# Mutations at the interface between a minibinder and a DUF3052 protein

The target was a DUF3052 domain-containing protein from Bacteroidota, possibly a single domain of it. Its binding site comprised several strands and the neighbouring helices and loops.

Target sequence: MQETIKKFKFKDKGIVLNAPDSLEDKFVELGFETSLHKEDKSKNTLVFINNQKEYLDFLTNSLERIEDDSVLWFGYPKGTSKIKTDINRDTIRTTGEEFGITTVTAVSINETWSALRFRPIDKVGKR

The starting design was a helical minibinder of 84 residues: MSAREELLRILEEADKDEDYPLQYLIDQVSRLIKKFGFSPEEFFRLLREIAREYPFKSEVLENIFEFMMEDYGVPDSYYYELFQ

All structures were predicted, and effects on binding were computed from their interfaces rather than measured. Each design was made from, and compared with, the best one so far, called the baseline.

## Binder helix 4 and the target strands

The first design had threonine in place of Glu62, which lay against target Lys7 and Val107 and formed a salt bridge with the lysine. The predicted effect was negative. The complex could not be modelled reliably, but a short, neutral threonine would presumably give up the charge pairing.

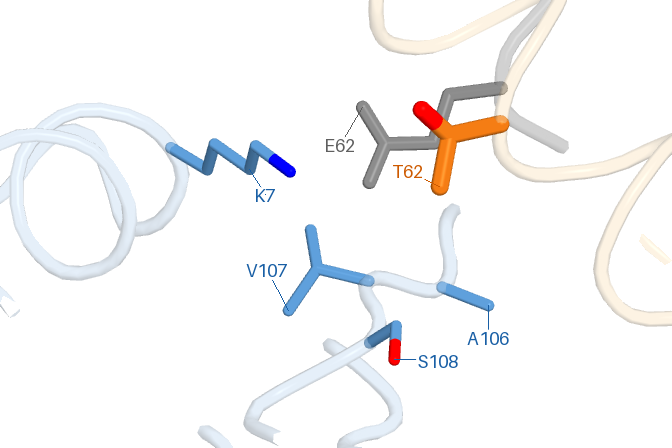
Threonine (orange) in place of Glu62 (gray), with target Lys7, Val107 and Ser108 in blue. In every panel, a dashed line is a polar contact in that particular model; the description keeps to bonds found in a majority of the models.

Methionine was then put in place of Glu66, which touched target Ala106, Val107 and Ser108 and hydrogen-bonded to Ser114 and the Ser108 backbone. This mutation was predicted to strengthen binding and entered the baseline. Methionine kept the packing without the hydrogen bonds, and binder Glu13 gained a salt bridge to target Arg127. In this setting, covering the strand without burying a charge may have been an advantage.

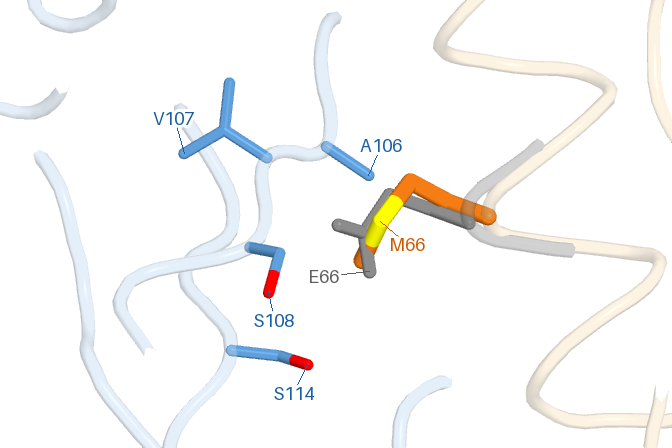
Methionine in place of Glu66, beside target Ala106, Val107, Ser108 and Ser114.

## Binder helix 2 and the preceding loop

The next design carried aspartate in place of Tyr24, a helix 2 residue resting against target Arg127. It underperformed the baseline in silico. Despite its complementary charge, aspartate only grazed the arginine, and binder Glu59 lost contact with target Thr105. The broad ring probably offered arginine a better surface.

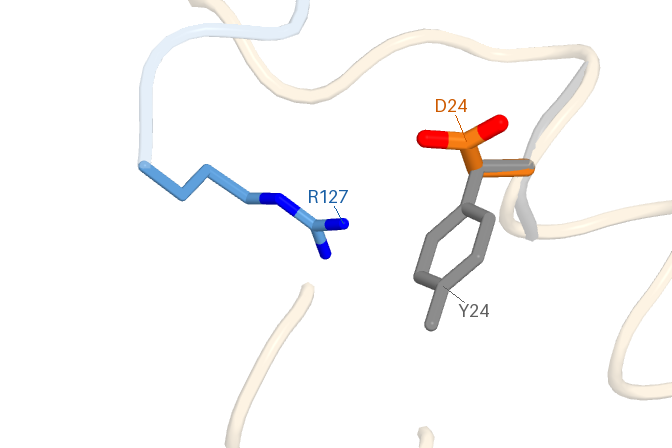
Aspartate in place of Tyr24, near target Arg127.

Leucine was tried in place of Gln23, which both packed against and hydrogen-bonded to target Arg93. Binding was predicted to weaken greatly, and no dependable pose emerged. Leucine's side chain cannot accept a hydrogen bond, a plausible cause.

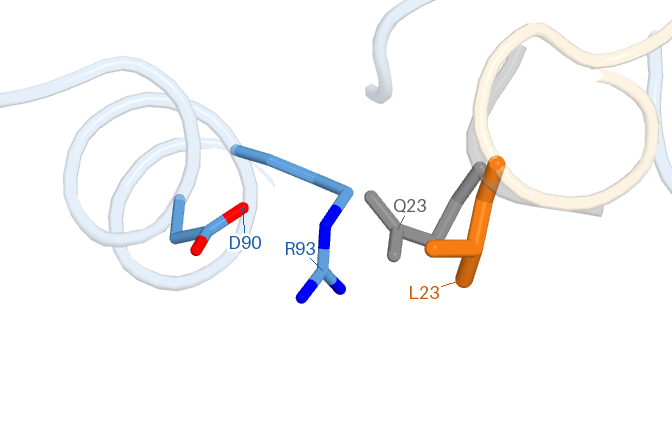
Leucine in place of Gln23, near target Asp90 and Arg93.

In the loop, valine went in place of Pro21, which in the baseline touched target Val124, Gly125 and Arg127. The mutation was expected to hurt. Valine reached only Val124, and the bridge from binder Glu13 to Arg127 disappeared, although binder Asn63 gained a hydrogen bond to target Thr105. Proline's rigid ring may have shaped the loop to fit the target's C-terminal tail.

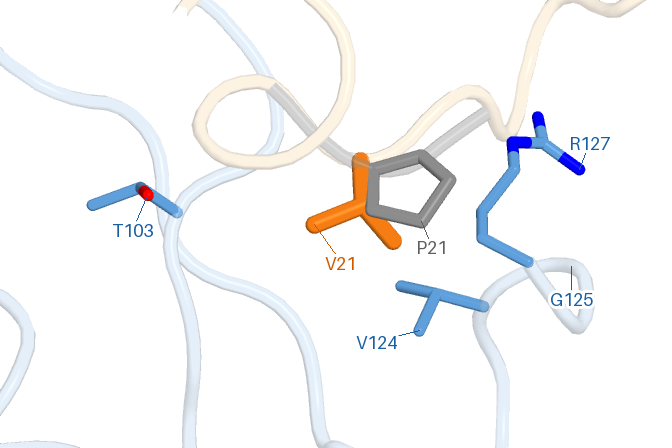
Valine in place of Pro21, with target Val124, Gly125 and Arg127.

Aspartate in place of Pro21 brought a charge to the same tail contact. Its predicted effect was negative. The aspartate touched target Val124 and formed a salt bridge with Arg127, but it missed Gly125, and binder Asp19 came away from Val124. The new ion pair apparently could not make up for proline's shape.

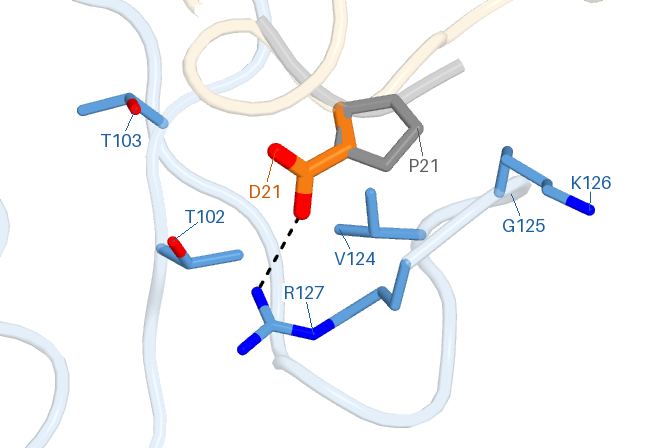
Aspartate in place of Pro21, with target Thr103 and the tail from Val124 to Arg127.

One design combined leucine in place of Glu13, serine in place of Asp19 and valine in place of Tyr24. Glu13, in helix 1, and Tyr24 both contacted target Arg127, while Asp19 paired with target Arg119, touched Val124 and shared a backbone hydrogen bond with Gly125. The combination was predicted to weaken binding. Of those contacts only the backbone bond persisted, and binder Asp17 also lost its bridge to Arg127. A looser hold on the tail was a likely cause, though no single mutation could be blamed.

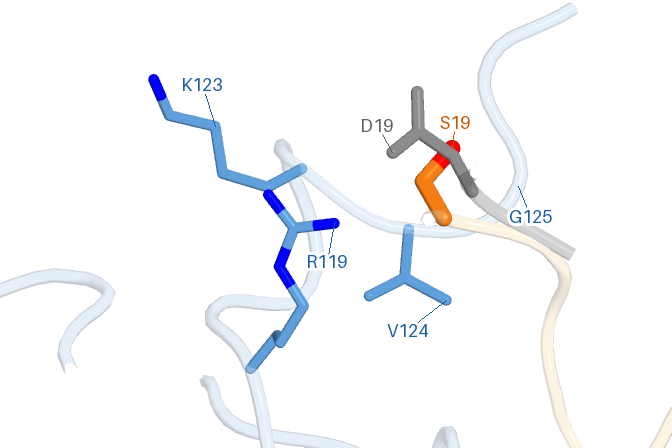
Serine in place of Asp19, with target Arg119, Val124 and Gly125.

Proline was next put in place of Tyr24, the ring beside target Arg127. This design underperformed by a wide margin in silico. Proline made no lasting target contact, and binder Glu13, Leu22 and Glu59 each lost an interaction. Beyond removing the aromatic surface, proline may have distorted the start of helix 2.

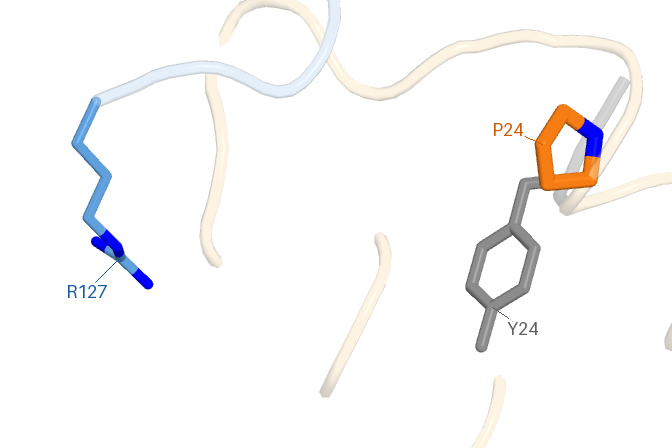
Proline in place of Tyr24, near target Arg127.

Another design had methionine in place of Gln23, the hydrogen-bonding partner of target Arg93. The predicted effect was strongly negative, and the binder could not be placed with confidence. Since flexible methionine fared like branched leucine, the missing amide seemed a likelier cause than shape.

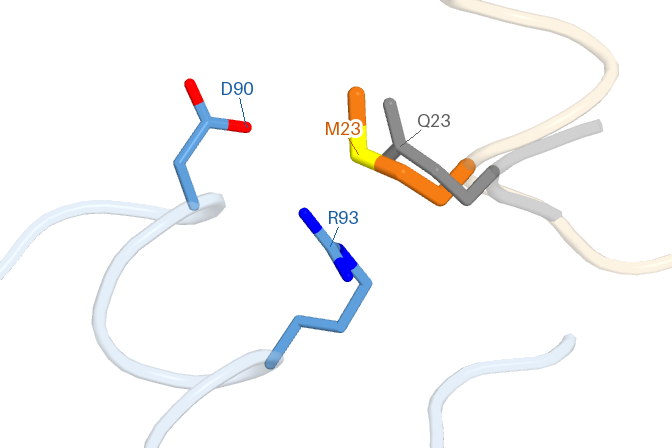
Methionine in place of Gln23, near target Asp90 and Arg93.

Leucine in place of Asp19, tryptophan in place of Tyr24 and methionine in place of Asn63 were introduced together. On the target, Asp19 had contacted Arg119, Val124 and Gly125, Tyr24 had met Arg127, and Asn63 had hydrogen-bonded to the Ala106 backbone. The set was expected to hurt. Leucine lay against Val104 and Arg119, tryptophan against Arg127, and methionine against Thr105 and Ala106, but the polar bonds at positions 19 and 63 were gone. Trading them for packing may have been costly, although the individual effects were not separated.

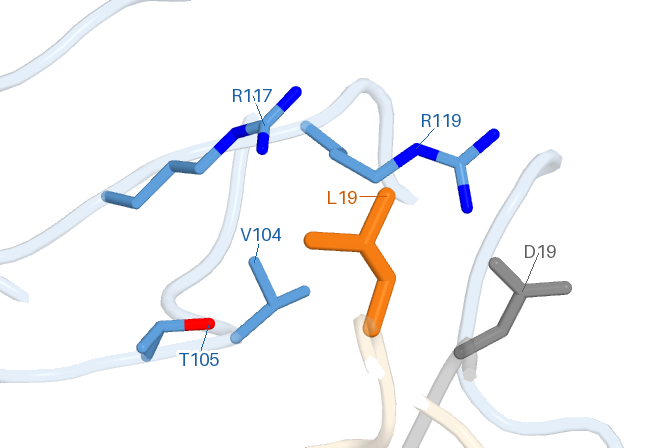
Leucine in place of Asp19, with the old binder overlaid on the new pose near target Val104 and Arg119.

## Around target Arg89 and the C-terminal tail

In helix 4, lysine was put in place of Glu70, which formed a salt bridge with target Arg89 and hydrogen bonds with Tyr76 and Ser114. The mutation was predicted to weaken binding severely. No trustworthy pose was obtained, but repulsion between the lysine and Arg89 was a reasonable explanation.

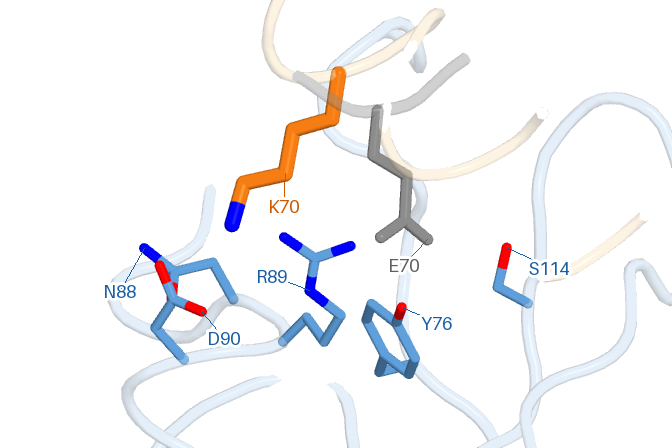
Lysine in place of Glu70, with target Tyr76, Arg89 and Ser114.

Glutamine in place of Asp71 altered the other acid paired with target Arg89. Here the predicted effect was large and negative. Glutamine hardly reached the arginine, suggesting that a neutral polar group could not stand in for the charge.

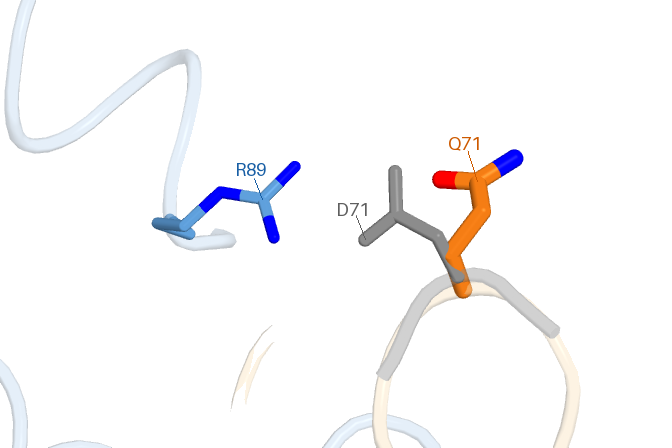
Glutamine in place of Asp71, beside target Arg89.

Back in the loop, glutamate went in place of Asp19, which contacted target Arg119, Val124 and Gly125. The design underperformed in silico. Glutamate retained the Val124 contact and the backbone bond to Gly125 but lost the Arg119 salt bridge, while binder Glu59 left target Thr105. The longer side chain probably positioned the same charge less well.

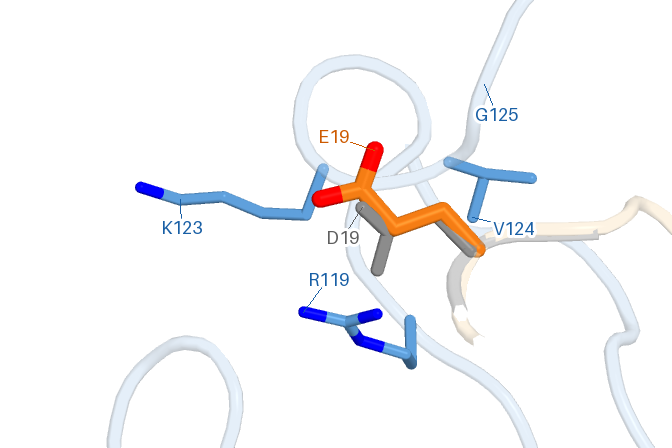
Glutamate in place of Asp19, with target Arg119, Val124 and Gly125.

Leucine was then tried in place of Pro21, the residue lying on target Val124, Gly125 and Arg127. This mutation was expected to hurt. Leucine touched Thr102 and Val124 instead, and binder Asp17 lost its bridge to Arg127. As with valine and aspartate, the loop seemed to fit the tail less well without proline.

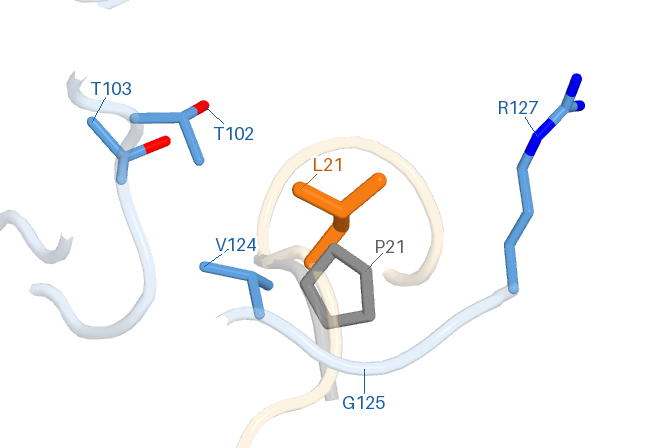
Leucine in place of Pro21, with target Thr102, Val124, Gly125 and Arg127.

Tryptophan in place of Glu70 changed the partner of target Tyr76, Arg89 and Ser114. In silico, the design fell far below the baseline. The ring settled against Arg89 and Ala106 but reproduced none of glutamate's polar bonds, and binder Glu13 and Glu59 also lost contacts. Together with the lysine result, this pointed to a need for an acid here.

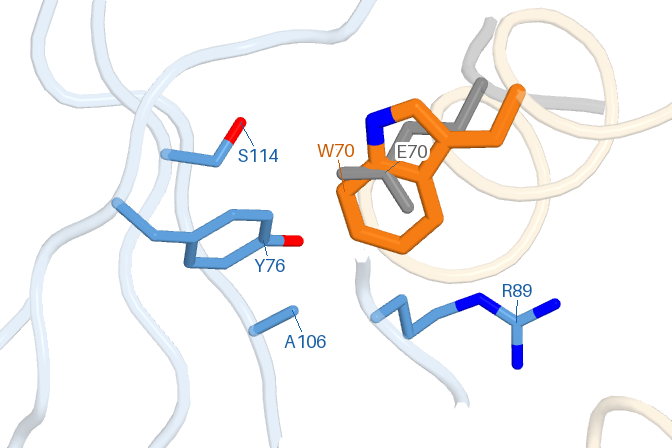
Tryptophan in place of Glu70, with target Tyr76, Arg89, Ala106 and Ser114.

## The strand around target Ala106

Serine was put in place of Asn63, the helix 4 residue hydrogen-bonded to the backbone of target Ala106. The predicted effect was strongly positive, and this design, which retained Met66, became the baseline. Serine kept the hydrogen bond. Binder Glu62 gained contacts with target Val107 and Ser108, and binder Glu18 a backbone hydrogen bond to target Arg119, while binder Leu22 and Glu59 parted from target Thr105. The smaller side chain may have let the helix sit more snugly on the strand.

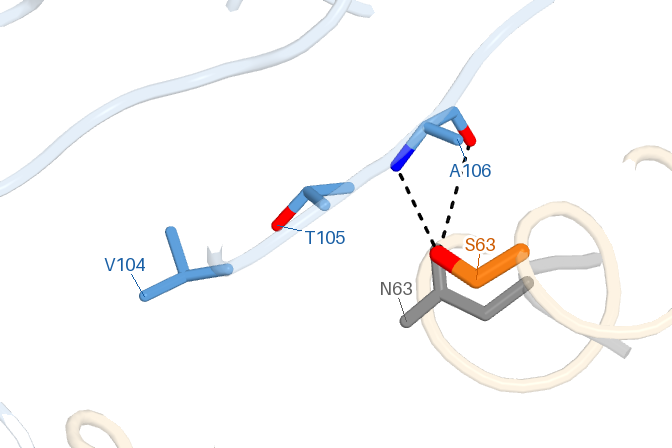
Serine in place of Asn63, beside target Val104, Thr105 and Ala106.

The next design combined glycine in place of Asp19, serine in place of Glu59 and glutamate in place of Met66. In this baseline, Asp19 contacted target Val124, Gly125 and Arg127, Glu59 paired with target Lys9, and Met66 covered target Ala106 to Ser108. The combination outperformed the baseline in silico and was kept. Glycine preserved the backbone bond to Gly125, Ser59 only brushed target Thr105, and binder Ser58 picked up a hydrogen bond to Lys9. The restored Glu66 kept the packing and hydrogen-bonded to target Tyr76 and Ser114, while binder Leu22 gained contact with Thr105 and Ala106. Glutamate may have suited position 66 better once Ser63 was present, but the gain could not be assigned to any one mutation.

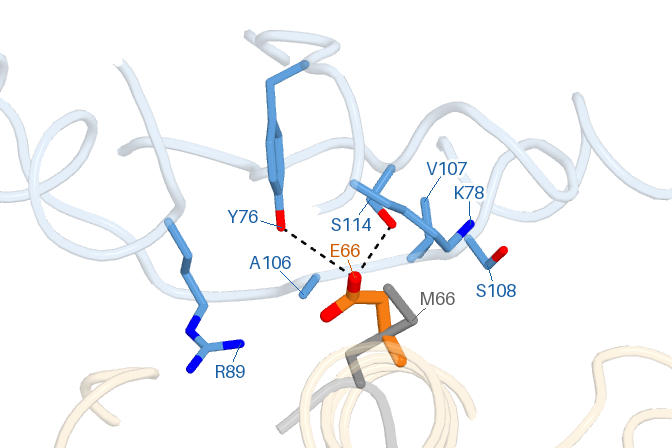
Glutamate in place of Met66, with target Tyr76, Ala106, Val107, Ser108 and Ser114.

## The interface as a whole

That design was the best overall, with a confidently modelled interface, and it far outperformed the start in silico. Because position 66 had reverted, its net mutations were glycine in place of Asp19, serine in place of Glu59 and serine in place of Asn63.

Final sequence: MSAREELLRILEEADKDEGYPLQYLIDQVSRLIKKFGFSPEEFFRLLREIAREYPFKSSVLESIFEFMMEDYGVPDSYYYELFQ

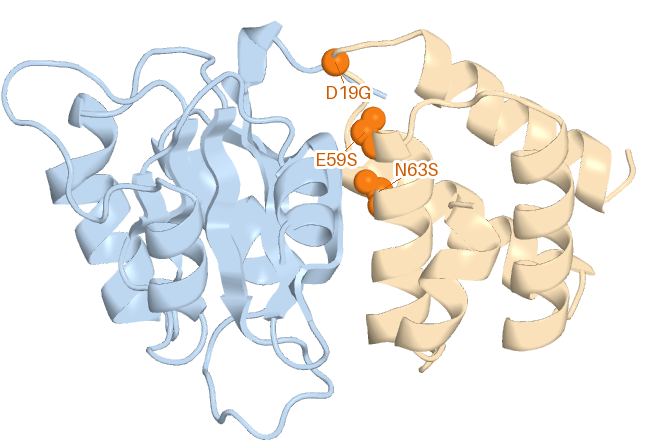
The final complex, with the target pale blue, the binder pale orange and the side chains that differ from the start as orange spheres.

The predictions favored a binder that gave each of the target's arginines a suitable partner: the acids Glu70 and Asp71 for Arg89, the amide of Gln23 for Arg93, and the aromatic Tyr24 for Arg127. They also favored binder Pro21 against the target's tail. At binder position 19, the backbone bond to target Gly125 persisted even without a side chain.

Along the target strand from Thr103 to Ser108, the preferred design had a small, hydrogen-bonding serine at 63 and a long, acidic glutamate at 62. Position 66 took methionine or glutamate, apparently depending on its surroundings, and binder Leu22 supplied packing and a backbone bond but was never varied. The predictions argued most strongly against removing or reversing the charges facing Arg89, putting a hydrophobic residue at 23 or placing proline at 24. Replacing Pro21 was also disfavored with every side chain tried.